Designing a nanobody against Escherichia coli YbeD

The target is the UPF0250 protein YbeD from Escherichia coli: MKTKLNELLEFPTPFTYKVMGQALPELVDQVVEVVQRHAPGDYTPTVKPSSKGNYHSVSITINATHIEQVETLYEELGKIDIVRMVL

The starting binder is a nanobody of 123 residues: DVQLVESGGGLVQPGGSLRLSCAASGFTELINAMGWFRQAPGKEREFIGGITGINGRIYYAVSVKGRFTISRDNSKNTLYLQMNSLRPEDTAVYYCAAVVLRLGPPPVFDEYWGQGTLVTVSS

The site combines helical YbeD residues, including L5, L8 and Y74, with strand residues, including P14, F15, M20 and R84 to L87. Much of it is hydrophobic. The nanobody meets it with its three binding loops, CDR1 to CDR3, and with part of its framework. Numbering runs sequentially along each chain and follows no antibody scheme. All structures and binding changes here are computed predictions, not measurements. Each step modifies the best design so far, called the parent.

The first step is T52N in CDR2, where the threonine rests against target Y74 and hydrogen bonds to the backbone of target V86. The variant is predicted to bind slightly more avidly than the parent, and T52N is carried forward. Asparagine keeps both interactions, while contacts in CDR1 and CDR3 shift a little. Its amide may suit the backbone geometry better, though the contacts do not establish this.

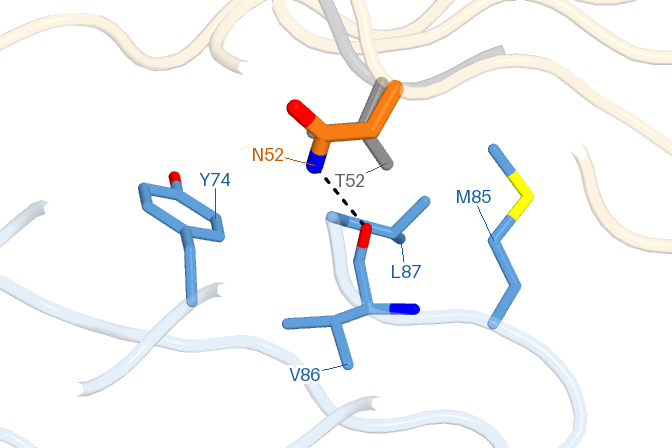
T52N, with the old side chain in gray, the new one in orange, and target Y74, M85, V86 and L87 in blue. In every panel, a dashed line is a polar contact in that particular model; the text counts only contacts that most of the models share.

Next comes F109M in CDR3, where the parent's phenylalanine lies against target T16, K18 and L87. In the model, the binder bearing F109M sticks about as well as the parent, which is retained. Methionine touches target F15 and L87, so a flexible hydrophobic chain seems able to stand in for the ring.

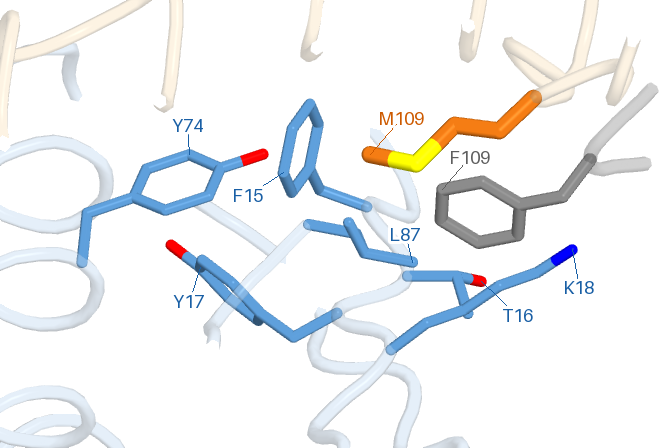
F109M beside target F15, T16, K18 and L87.

The next step pairs L30Y in CDR1 with I54V in CDR2. The leucine touches target K4 and L8, and the isoleucine touches target L5 and Y74. Relative to the parent, the pair makes the predicted interaction stronger, and both substitutions join T52N. Binder Y30 spans target K4, L5 and L8, while V54 keeps the isoleucine's partners and binder N32 gains a hydrogen bond to target Y74. The broad tyrosine ring may cover the helix more fully, but neither substitution is tested alone, so the credit belongs to the pair.

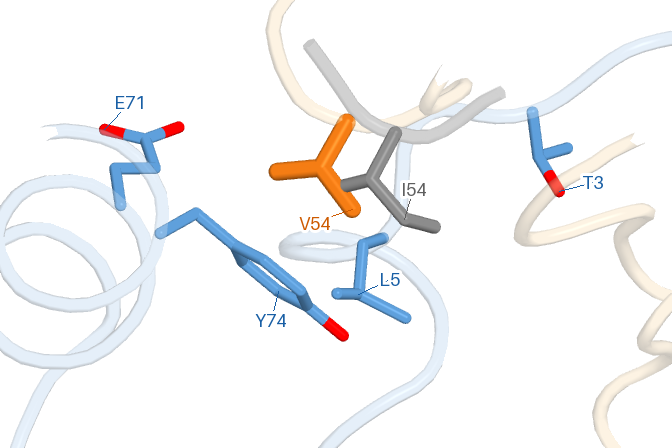
I54V beside target T3, L5, E71 and Y74.

V54F then replaces the valine lying against target L5 and Y74. Computationally, this binder compares very unfavorably with the parent and is dropped. No reliable bound arrangement emerges, so there are no new contacts to interpret. A plausible reading is that a space suited to valine or isoleucine cannot take an aromatic ring.

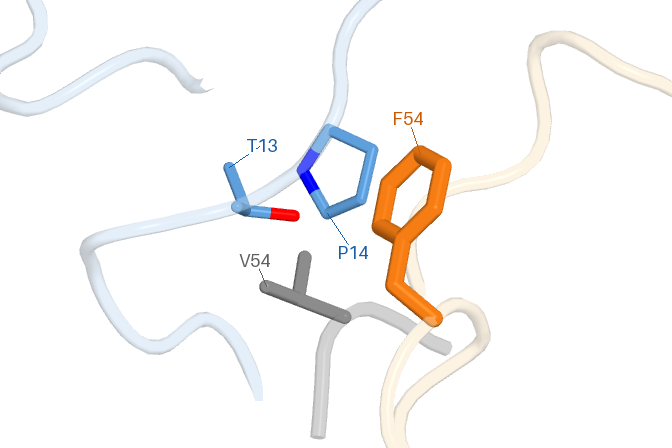
V54F near target T13 and P14, with the parent superimposed on the variant's pose.

V54Y changes the same valine, again starting from its contacts with target L5 and Y74. The predicted verdict is much worsened binding, and valine stays. Tyrosine touches target T3, L5 and E71 and hydrogen bonds to E71, but leaves Y74, while binder Y30 loses target K4 and L5. As with phenylalanine, bulk is the likely problem. A new hydrogen bond need not repay the packing that is disturbed to make it.

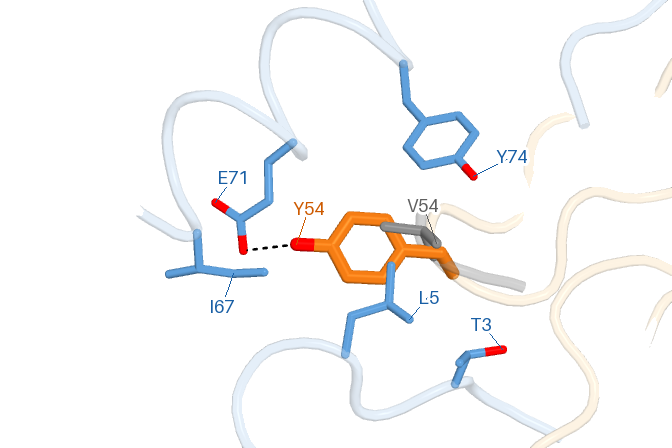
V54Y among target T3, L5, I67, E71 and Y74.

Another step combines N52T with F109G. The asparagine contacts target Y74 and the V86 backbone, and in this parent the phenylalanine rests on target F15. The change is predicted to be strongly destabilizing for binding and is set aside. The variant cannot be placed on YbeD with confidence. Since threonine was only slightly behind asparagine earlier, suspicion falls on glycine, which removes a hydrophobic side chain and may loosen CDR3, but this step does not isolate it.

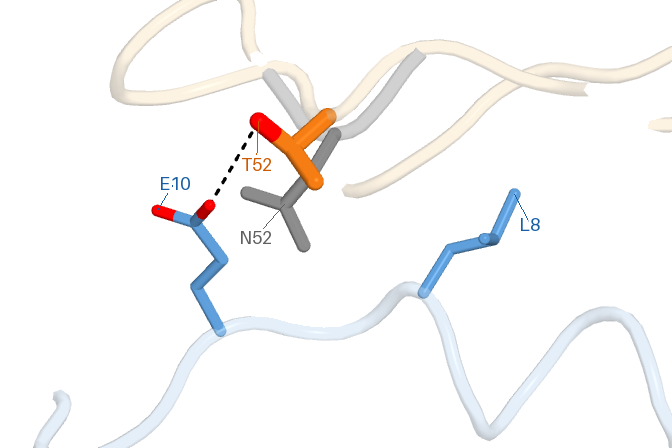
N52T near target L8 and E10, with the parent overlaid on the variant's pose.

G50Y and N52V come together in CDR2. The glycine only grazes target M85, while the asparagine engages target Y74 and V86. The variant is expected to bind far less avidly than the parent and is not kept. Its position on the target is uncertain. Tyrosine may crowd a spot that held no side chain, and valine has no side-chain group for hydrogen bonding. Either or both could be responsible.

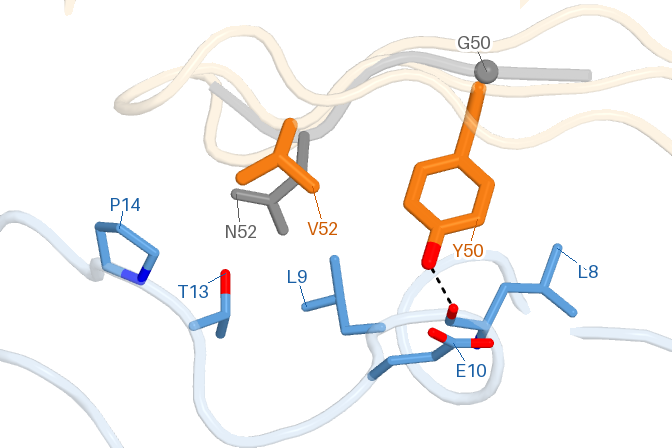
G50Y and N52V near target L8, L9, E10, T13 and P14, with the parent aligned to the variant's pose.

The following step makes Y30R and P105G. The tyrosine covers target K4, L5 and L8, whereas the CDR3 proline has no lasting contact with YbeD. The binder bearing both is predicted to stick much worse, so the parent stands. The model settles on no trustworthy complex. Arginine may be a poor partner for two leucines and a lysine, and exchanging proline for glycine may make the loop too flexible, but the two effects cannot be separated.

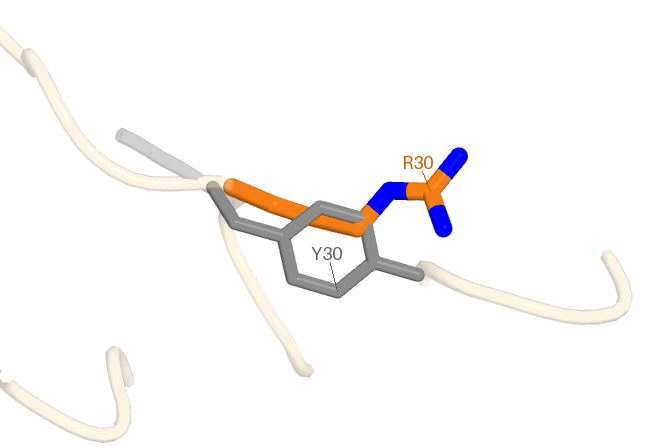
Y30R, with the parent superimposed on the variant's pose and no target residue near enough to draw.

V99W changes a CDR3 valine that touches target L87. Relative to the parent, it makes the modelled interaction stronger, and it is carried forward. Tryptophan touches the same leucine and gains no new partner. Its large ring may bury that hydrophobic side chain more completely, although the contacts alone do not explain the gain.

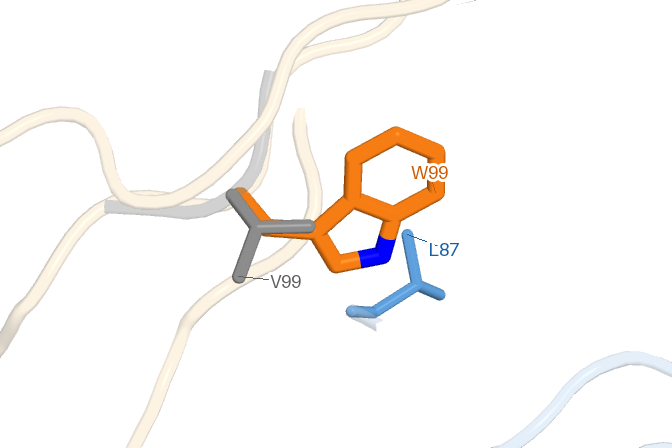
V99W beside target L87.

P107Y, also in CDR3, replaces a proline resting on target L9. Computationally, this binder performs comparably to the parent, so proline remains. Tyrosine keeps target L9, adds T13 and hydrogen bonds to the E10 backbone. Other contacts appear too, but binder P106 leaves target P14 and binder E44 loses its hydrogen bond to the target G53 backbone. The gains and losses may roughly cancel.

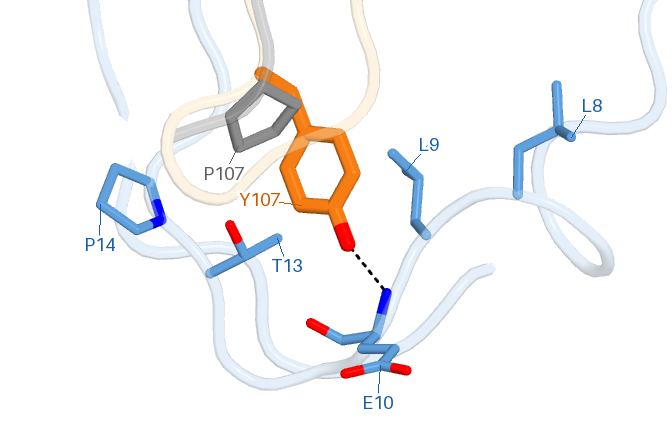
P107Y beside target L8, L9, E10, T13 and P14.

F109M is now tried in the parent carrying W99, where the phenylalanine touches target F15. Predicted binding holds about steady, and the parent is unchanged. Methionine only brushes target T16, Y74 and L87, while binder L101 picks up target F15. That compensation may help explain why the ring is again replaceable.

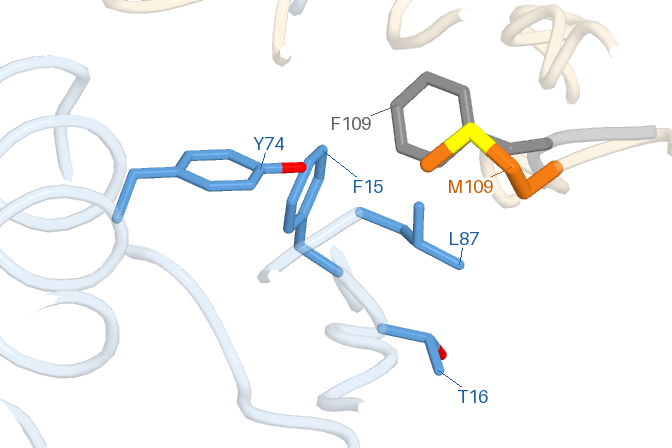
F109M among target F15, T16, Y74 and L87.

T28I alters a CDR1 threonine that has no consistent contact with the target. The substitution is predicted to destabilize binding and is left behind. Isoleucine also makes no steady contact, yet the interface shifts elsewhere. Binder E44 loses target K52 and G53, and binder F47 loses target R84, while binder E46 forms a salt bridge with target K52 and binder N55 engages target Y74. An indirect effect on loop shape is possible, but the contacts give no clear cause.

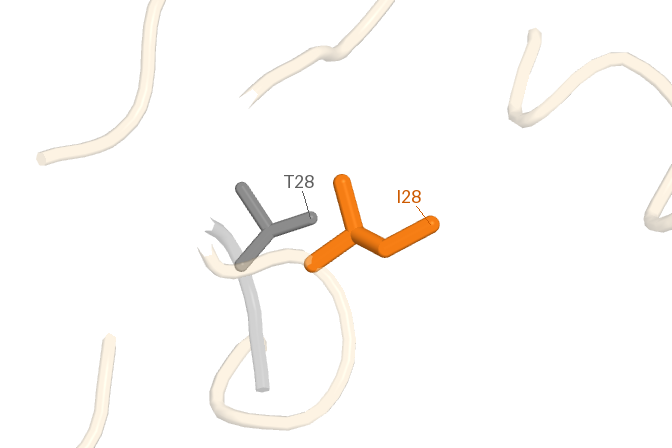
T28I, with the parent overlaid on the variant's pose and no target residue within drawing range.

N32L replaces the CDR1 asparagine that hydrogen bonds to target Y74. The variant is predicted to bind far less avidly than the parent, so asparagine stays. Leucine touches target L87 instead, and among other shifts, binder R57 loses its hydrogen bond to the target G78 backbone. Even on this largely hydrophobic surface, a polar link to Y74 appears to be worth more than another nonpolar contact.

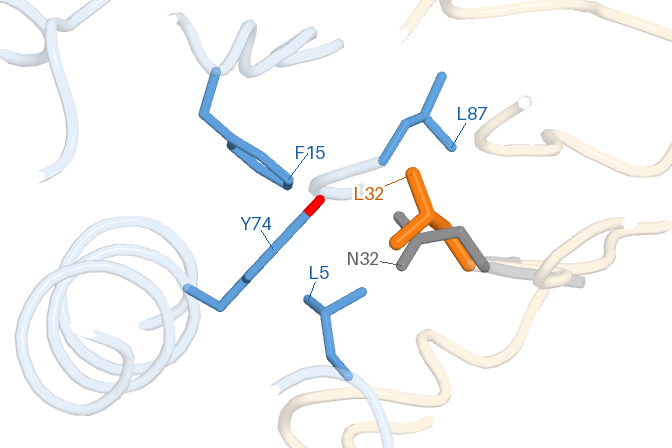
N32L among target L5, F15, Y74 and L87.

N52Y changes the asparagine that lies against target Y74 and hydrogen bonds to the V86 backbone. In the model, the binder bearing it sticks far worse than the parent and is discarded. No dependable binding geometry is found. Threonine and asparagine both fit here, which suggests that tyrosine is too long to preserve the close approach to the target backbone.

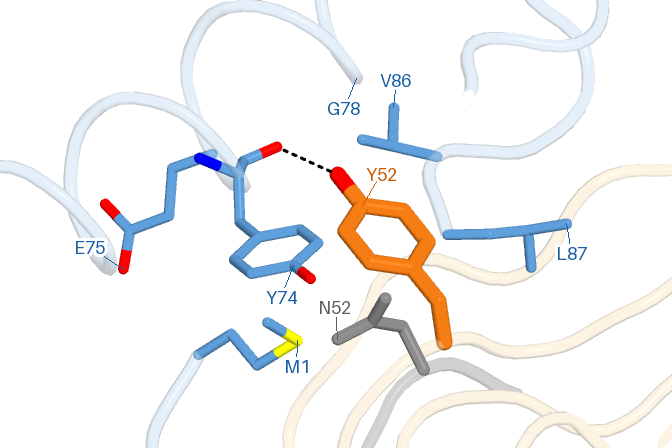
N52Y with target M1, Y74, E75, G78, V86 and L87.

The best design overall carries L30Y, T52N, I54V and V99W: DVQLVESGGGLVQPGGSLRLSCAASGFTEYINAMGWFRQAPGKEREFIGGINGVNGRIYYAVSVKGRFTISRDNSKNTLYLQMNSLRPEDTAVYYCAAWVLRLGPPPVFDEYWGQGTLVTVSS

It is predicted to bind far better than the starting nanobody, and its interface is modelled with moderate confidence.

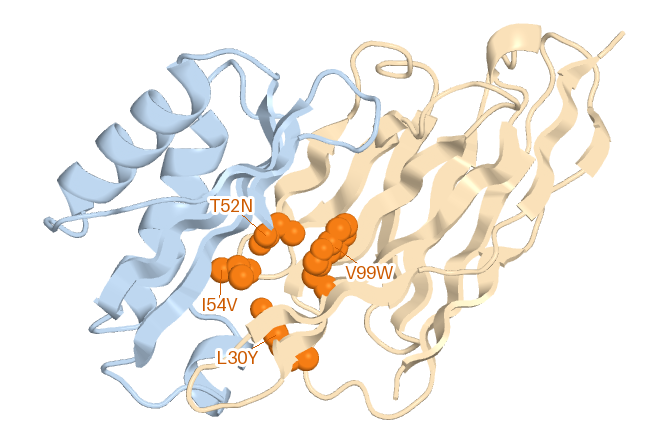
The final complex, with YbeD in pale blue, the nanobody in pale orange and the side chains that differ from the start as orange spheres.

The predictions favor a binder that surrounds target Y74 with compact side chains. That means asparagine at binder position 32 to hydrogen bond to it, a small polar residue at 52 to reach the target V86 backbone, and a branched aliphatic residue such as valine at 54. Large rings suit other places: tryptophan at 99 over target L87, and tyrosine at 30, favored together with V54, over target L5 and L8. Position 109 accepts phenylalanine or methionine, and 107 accepts proline or tyrosine. Binder F37, F47 and Y59 cover the target patch of M20, R84 and M85, and binder E44 and R57 bond to the target backbone, though none of these is varied.

The predictions argue against aromatic rings at 52 or 54, leucine at 32 and isoleucine at 28. They also disfavor the combinations containing G50Y, F109G, or Y30R with P105G, although the blame within each pair remains unresolved.